# Side-chain chemistry of a minibinder against a DUF3768 domain

The site studied here, on a DUF3768 domain-containing protein from Alphaproteobacteria, posed a problem of mixed chemistry. Its strands and loops placed acidic groups near arginines, and nonpolar side chains near exposed backbone. A binder had to accommodate all of these on one face.

Target sequence: MSLAADLAEAARDEMERACTLAWRQLRELTPWGDTFDGFSPGGREVSFERSYLWEDEPGGDIRVEVHVYEPENYEAGIRLTRVIKRETV

Starting minibinder, 88 residues: MEEEAMELIEELKEIAEEMGDPDAQAMADQIEELFEEGAEPREVARLVRNFIRYMEHEAEKLDSPEAYIAINLLEALLDLLKEMEREQ

The two are predicted to dock like this:
Amino acid sequence: MSLAADLAEAARDEMERACTLAWRQLRELTPWGDTFDGFSPGGREVSFERSYLWEDEPGGDIRVEVHVYEPENYEAGIRLTRVIKRETV
Amino acid sequence: MEEEAMELIEELKEIAEEMGDPDAQAMADQIEELFEEGAEPREVARLVRNFIRYMEHEAEKLDSPEAYIAINLLEALLDLLKEMEREQ
Repeated sequence: MSLAADLAEAARDEMERACTLAWRQLRELTPWGDTFDGFSPGGREVSFERSYLWEDEPGGDIRVEVHVYEPENYEAGIRLTRVIKRETV
Repeated sequence: MEEEAMELIEELKEIAEEMGDPDAQAMADQIEELFEEGAEPREVARLVRNFIRYMEHEAEKLDSPEAYIAINLLEALLDLLKEMEREQ
């Protein structure tokens, strides 16, 4: 598996995990982020940066970003973005 | 290098206050607290990277010179933290 394909799969997996949280749970994390280390599907050591951002106004839709990179080459990482719509009544 | 980093953090706090953005102020305060507590440069750098992403997004939403200044300060701070990490 190429580096790019490996990182892309890692990013997709983490995005799916992050988006298992409902909007109300994601709200508690926004506008903060976190970083943690792990392994890619191909067995590479990688770092994950998760960002939770107000897409527009605070309290509205939440932008979830996942950036996966090798610790020594973060500029060549893969970033995915997804917007989680605020639940309406 | 620690003195230079503290000067950048103080400038960052001033910019966050000028923006009137409580979230930016909280992020700057957290970076200061962690750095003053002697946290490892890599740990501080993780906060700085998250703050950079926050400010980049704010700059896209607001045409604010303060956000661009903050990004430049954060990038300079990140460079210092990486250099400090290499000397450990």

All structures and binding effects described here were computed, and none was measured in a laboratory.

In the starting model, the binder's second helix lay against target Pro31 and Trp32, while its third extended from target Asp37 to Asp56. At each step, a script edited the working design, meaning the best sequence so far, and the variant was compared with it.

## 1. Asp23Val

In this binder, Asp23Val sharply reduced predicted binding. Asp23, in the second helix, had rested against target Pro31, but the valine variant could not be placed reliably on the target. Valine's branching close to the backbone may have suited this site poorly. Asp23 was kept.

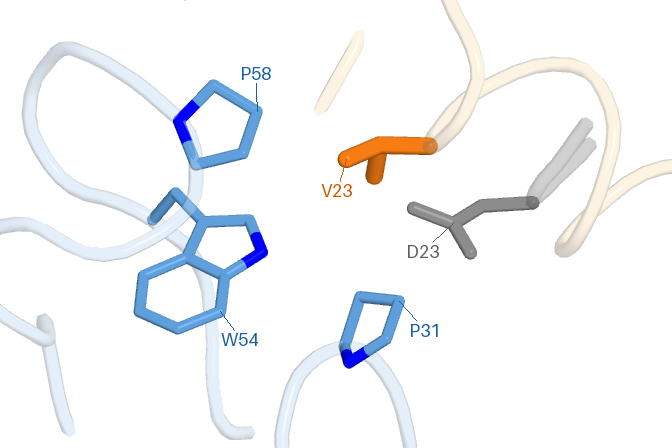
Asp23Val near target Pro31, Trp54 and Pro58, with the old side chain gray, the new one orange and target residues blue. In every panel, a dashed line is a polar contact in that particular model; the text counts only contacts that most of the models share.

## 2. Met27Lys

Met27Lys improved predicted binding relative to the working design. Like methionine, lysine lay against target Pro31 and Trp32, and it added a hydrogen bond to the Pro31 backbone, although binder Asn50 lost its packing on target Gly33. A flexible chain ending in a hydrogen-bond donor probably suited this loop. The edit was carried forward.

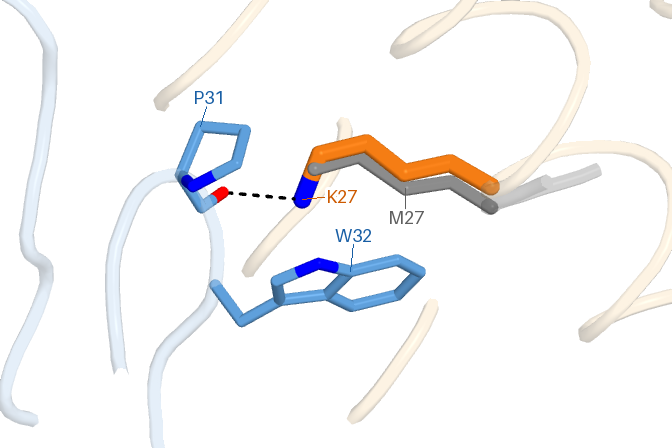
Met27Lys beside target Pro31 and Trp32.

## 3. Ala45Lys and Lys82Gln

The binder with Ala45Lys and Lys82Gln was predicted to outbind the working design. Neither position, in the third and fourth helices respectively, touched the target consistently before or after. The contacts therefore left the gain unexplained, and neither edit could be credited alone. Both were retained.

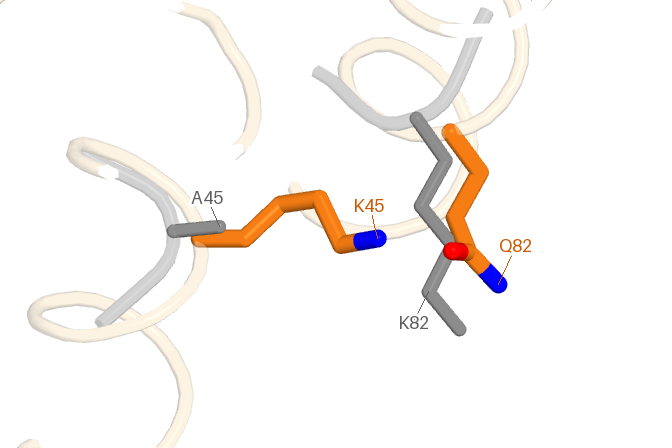
Ala45Lys and Lys82Gln, with no target residue close enough to draw.

## 4. Lys61Glu

Assessed against the target, Lys61Glu showed a large loss in computed affinity. Lys61, at the end of the third helix, had hydrogen-bonded to the backbone of target Trp54 and Asp56 and leaned on Asp56. The variant had no dependable bound arrangement, plausibly because glutamate could not donate those bonds and faced an acidic loop. Lysine stayed.

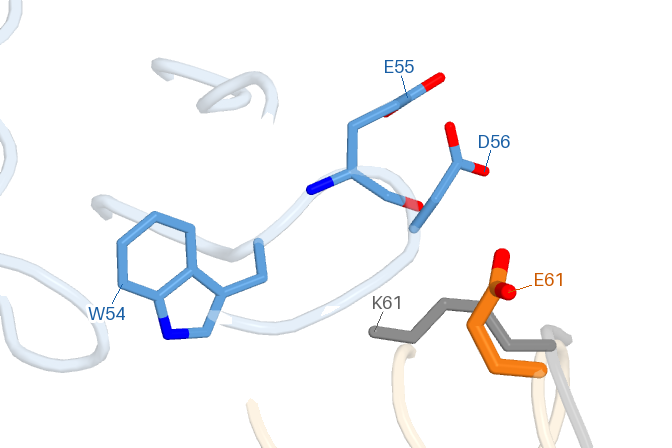
Lys61Glu near target Trp54, Glu55 and Asp56.

## 5. Arg49Glu

Arg49Glu greatly weakened modelled binding. Binder Arg49, in the third helix, had lain against target Tyr74, whereas the variant's placement was uncertain. Arginine can stack on an aromatic ring, and glutamate may have both forfeited that interaction and repelled the target's nearby Glu49. The edit was discarded.

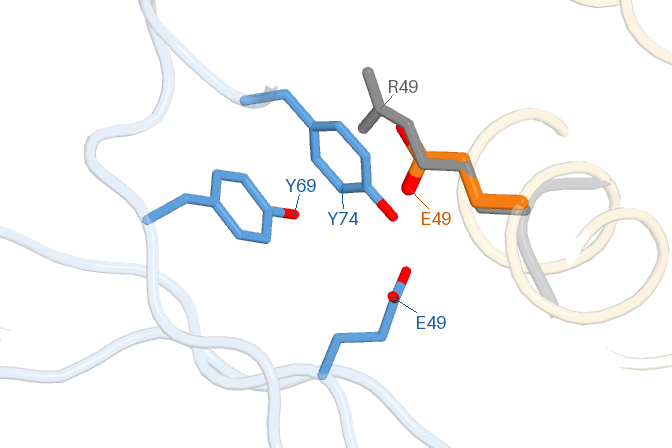
Arg49Glu overlaid on the working design's pose, near target Glu49, Tyr69 and Tyr74.

## 6. Lys27Leu

The predicted effect of Lys27Leu was to reduce binding substantially. Leucine still covered target Pro31 and Trp32 but could not hydrogen-bond to the Pro31 backbone. New hydrogen bonds from binder Asp23 and Asn50, to target Trp54 and Ser51 respectively, did not compensate. As in step 2, the amine appeared to matter, and Lys27 remained.

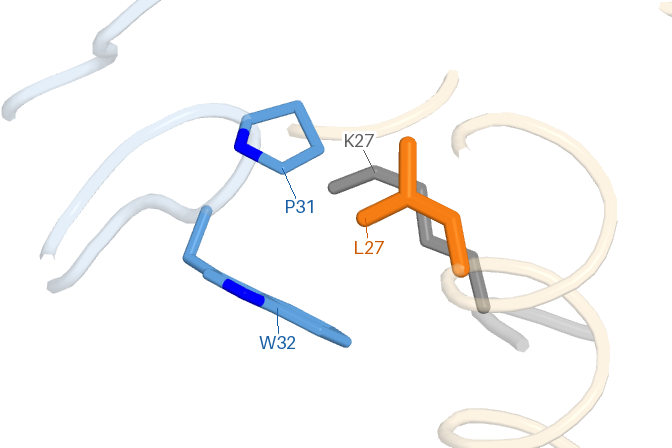
Lys27Leu beside target Pro31 and Trp32.

## 7. His57Gln

The binder with His57Gln was predicted to fall far short of the working design. Yet glutamine preserved the contacts of this third-helix histidine, touching target Leu53 and Arg63 and hydrogen-bonding to the backbone of Trp54 and Glu55. These contacts did not explain the loss, though a rigid ring may have fitted better. His57 was kept.

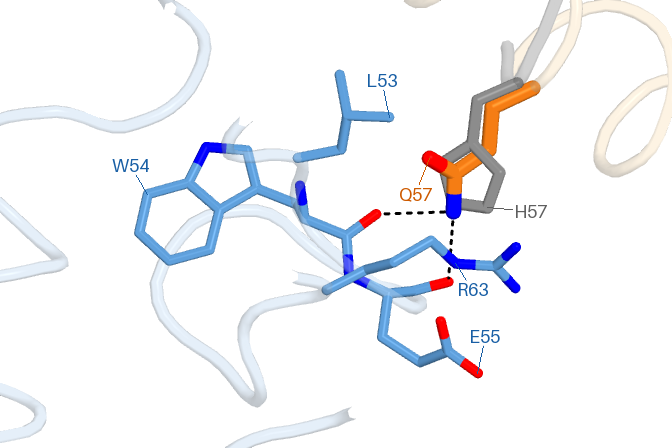
His57Gln among target Leu53, Trp54, Glu55 and Arg63.

## 8. Arg42Lys

Arg42Lys gave essentially no change in computed affinity. The salt bridge from this third-helix position to target Asp37 dwindled to a glancing contact, while binder Arg53 gained packing on target Glu65. The bridge seemed dispensable, at least with the positive charge preserved. The working design kept arginine.

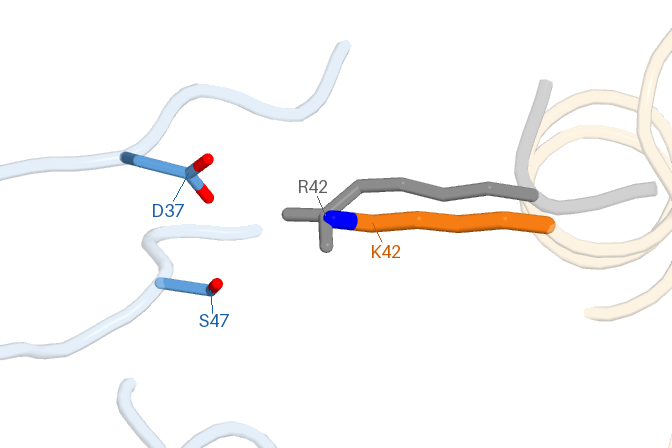
Arg42Lys near target Asp37 and Ser47.

## 9. Lys27Pro and Gln30Ile

Together, Lys27Pro and Gln30Ile severely reduced predicted binding. Proline touched target Trp32 but lost lysine's packing and hydrogen bond at Pro31, and isoleucine gave up glutamine's contact with Trp32. Binder Tyr54 left target Leu53, while binder Arg49 met target Glu49. Proline may also have distorted the second helix, but the edits' effects could not be separated. Neither was adopted.

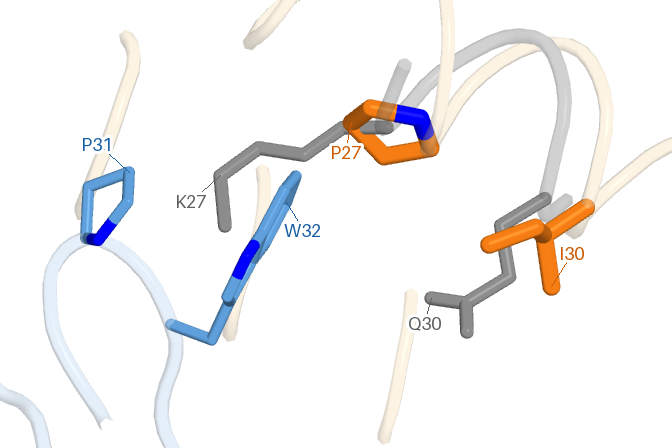
Lys27Pro and Gln30Ile near target Pro31 and Trp32.

## 10. Arg49Glu and Asn50Glu

What Arg49Glu with Asn50Glu did to modelled binding was to weaken it greatly. Binder Arg49 had rested on target Tyr74, and Asn50 had grazed target Pro31, Trp32, Gly33 and Ser51. No reliable complex emerged with the paired glutamates. Arg49Glu alone had behaved similarly, so this step revealed little about position 50. Both edits were dropped.

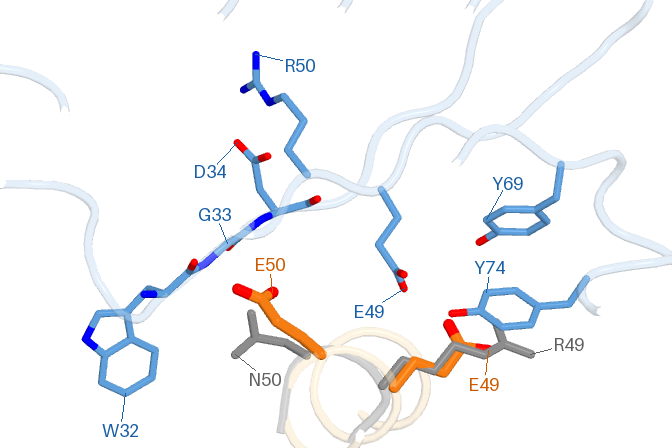
Arg49Glu and Asn50Glu overlaid on the working design's pose, near target Trp32, Gly33, Asp34, Glu49 and Tyr74.

## 11. Asn50Glu

The binder with Asn50Glu alone was predicted to underperform the working design. Glutamate made firmer contact than asparagine, lying against target Trp32 and Gly33 and hydrogen-bonding to the Gly33 backbone. Binder Arg53 gained packing on target Glu65, but binder Lys27 lost its packing on Pro31. Negative charge near target Asp34 and Glu49 may have outweighed the closer fit. Asparagine stayed.

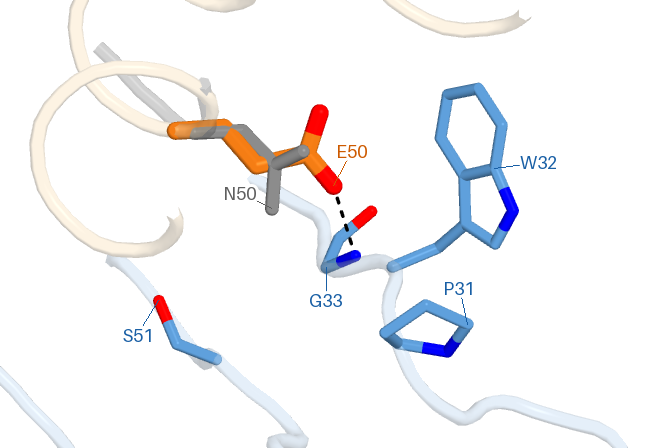
Asn50Glu near target Pro31, Trp32, Gly33 and Ser51.

## 12. Gln25Glu

Gln25Glu showed no appreciable change in predicted affinity. Neither side chain at this second-helix position made lasting contact with the target, which probably explained why the added charge was tolerated. The edit was not taken forward.

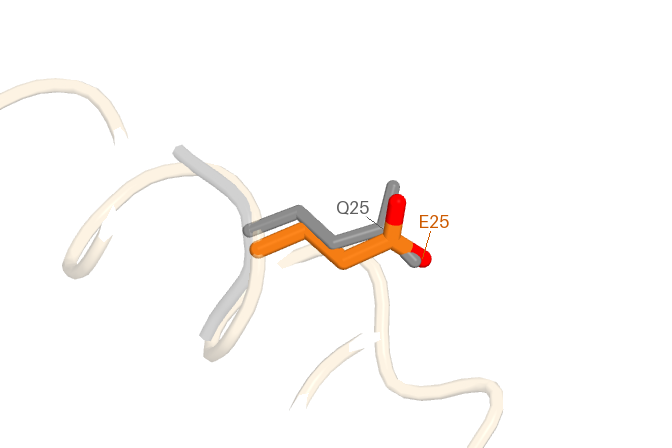
Gln25Glu, with no target residue close enough to draw.

## 13. Asn50His

In this binder, Asn50His boosted predicted binding. Where asparagine had only brushed the target, histidine settled against Trp32 and Ser51 and hydrogen-bonded to Ser51 and the Pro31 backbone. Binder Lys27 lost its packing on Pro31. The ring probably filled the space without glutamate's negative charge, and His50 entered the working design.

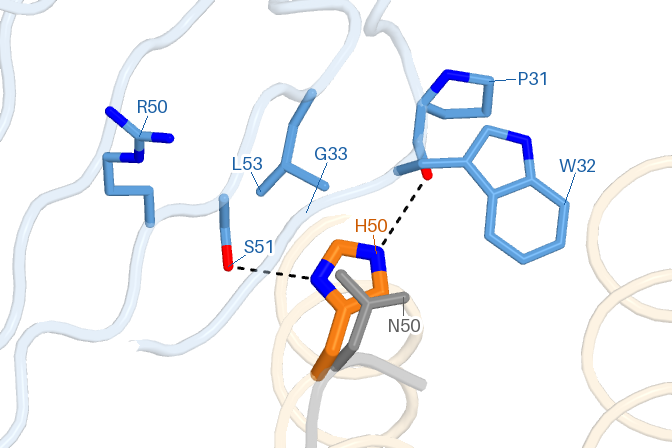
Asn50His near target Pro31, Trp32, Gly33, Ser51 and Leu53.

## 14. Tyr54Met

Relative to the working design, Tyr54Met lowered modelled binding steeply. Tyrosine, in the third helix, had spanned target Pro31 and Leu53. Methionine kept Leu53 but lost Pro31, and new packing of binder His57 on target Glu55 did not make up the difference. A broad ring seemed better able to cover both residues, and Tyr54 was retained.

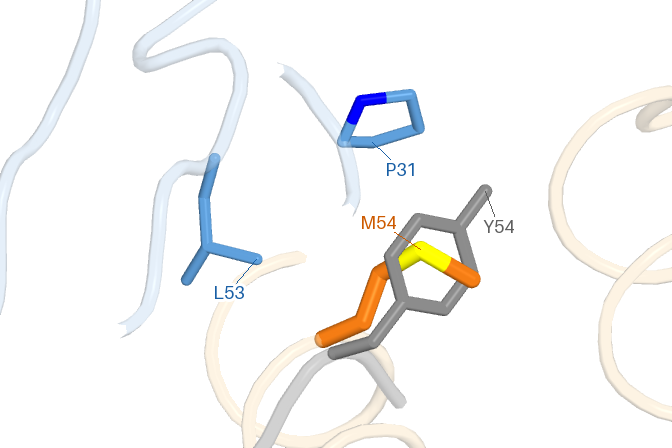
Tyr54Met beside target Pro31 and Leu53.

## 15. Ser64Thr

The binder with Ser64Thr was predicted to roughly match the working design. This loop position had no persistent target contact with either residue, so the extra methyl group presumably had little to affect. Serine remained.

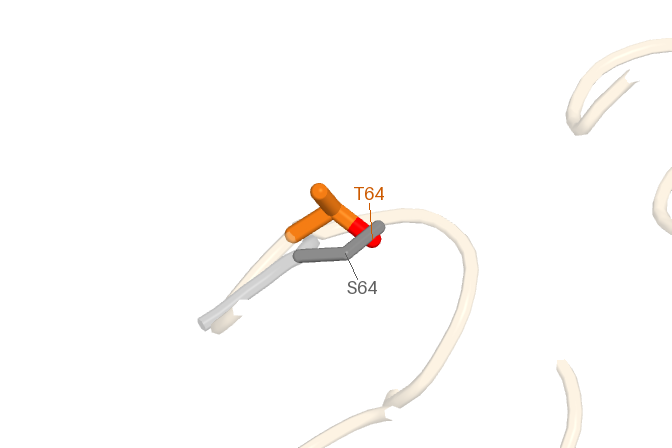
Ser64Thr, with no target residue close enough to draw.

## 16. Arg53Asp

Arg53Asp brought a large loss in computed affinity. Binder Arg53, in the third helix, had formed a salt bridge with target Glu65 despite lying near target Arg63 and against Arg79. The variant could not be positioned with confidence. Although aspartate might have complemented those arginines, its short reach and repulsion by Glu65 probably prevailed. Arg53 was kept.

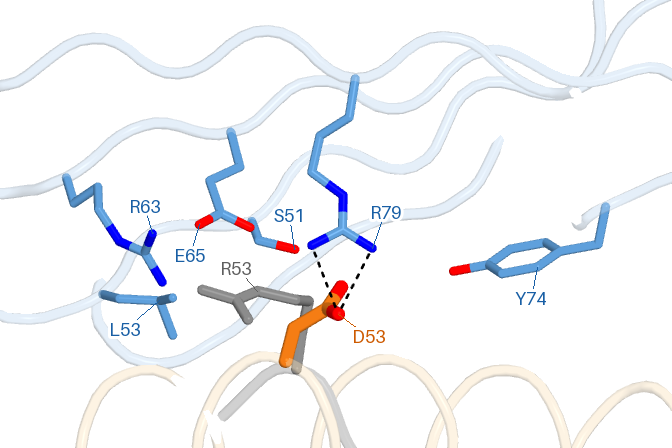
Arg53Asp near target Leu53, Arg63, Glu65 and Arg79.

## 17. Gln30Val

Gln30Val greatly reduced predicted binding. Glutamine had reached from the second helix to target Trp32, and with valine the bound arrangement became uncertain. Like isoleucine in step 9, valine branches close to the backbone, which may have hindered both the helix and this contact. The edit was discarded.

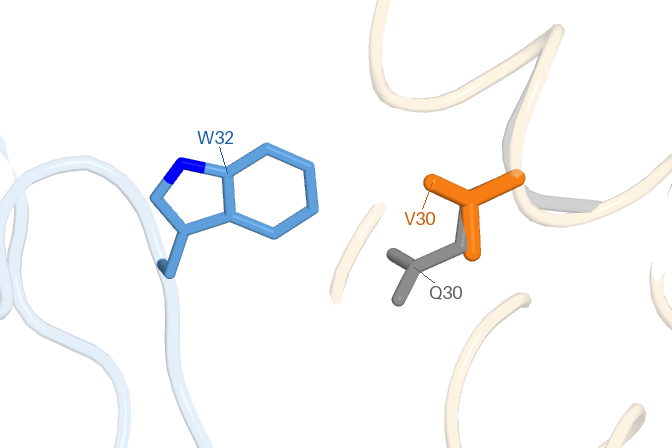
Gln30Val overlaid on the working design's pose, near target Trp32.

## 18. His50Arg

The predicted effect of His50Arg was to improve binding. Arginine exchanged histidine's contacts at target Pro31, Trp32 and Ser51 for packing on target Gly33, Asp34 and Glu49 and a hydrogen bond to Thr35. Binder Lys27 regained its packing on Pro31. A long cation plausibly suited these acidic surroundings, consistent with step 11, although no salt bridge was seen. The edit was carried forward.

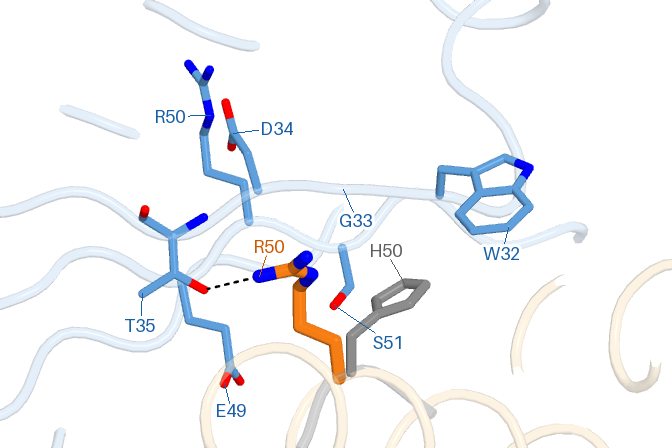
His50Arg near target Trp32, Gly33, Asp34, Thr35, Glu49 and Ser51.

## 19. Arg49Leu

The binder with Arg49Leu was predicted to bind less well than the working design. Leucine still lay against target Tyr74, but binder Lys27 lost its packing on target Pro31. The milder penalty than with glutamate suggested that nonpolar contact replaced part of arginine's contribution, with positive charge still preferred. Arginine was retained.

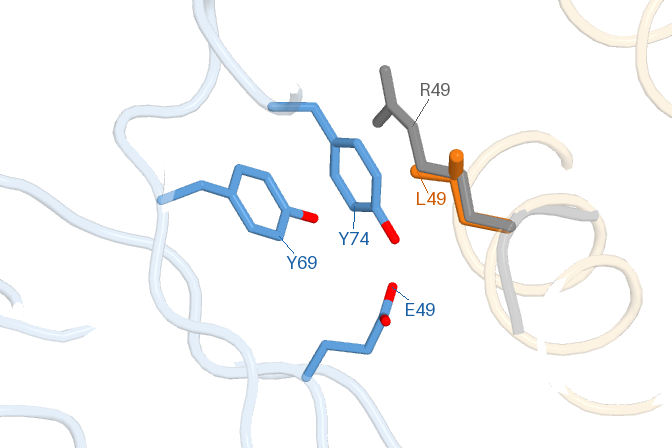
Arg49Leu near target Glu49, Tyr69 and Tyr74.

## What the predictions favored

The best design, reached at step 18, carried Met27Lys, Ala45Lys, Asn50Arg and Lys82Gln. Its interface was modelled with confidence, and it was predicted to bind far better than the starting sequence.

Final minibinder: MEEEAMELIEELKEIAEEMGDPDAQAKADQIEELFEEGAEPREVKRLVRRFIRYMEHEAEKLDSPEAYIAINLLEALLDLLQEMEREQ

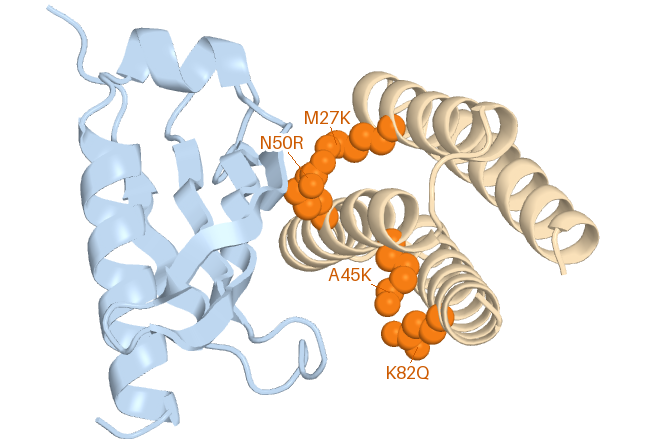
The final complex, with the target pale blue, the binder pale orange and side chains differing from the start as orange spheres.

At the target's Pro31–Trp32 loop, the predictions favored binder Lys27, which combined packing with a backbone hydrogen bond, flanked by Asp23 and Gln30. The aromatic ring of binder Tyr54 linked this loop to target Leu53, while binder His57 and Lys61 engaged the target backbone from Trp54 to Asp56.

Along the third helix, they favored long, positive side chains: Arg49 against target Tyr74, Arg50 beside target Asp34 and Glu49, and Arg53 paired with target Glu65. Binder Arg46 and Arg42 formed salt bridges with target Asp37, though the former was never varied and the latter tolerated lysine. Positions 25 and 64, away from the interface, accepted the modest edits tried.

The changes to avoid, on these predictions, were acids at binder positions 49, 50, 53 and 61, valine at 23 or 30, nonpolar replacements at 27 or 49, and removal of the rings at 54 and 57, even where the replacement appeared to preserve the contacts.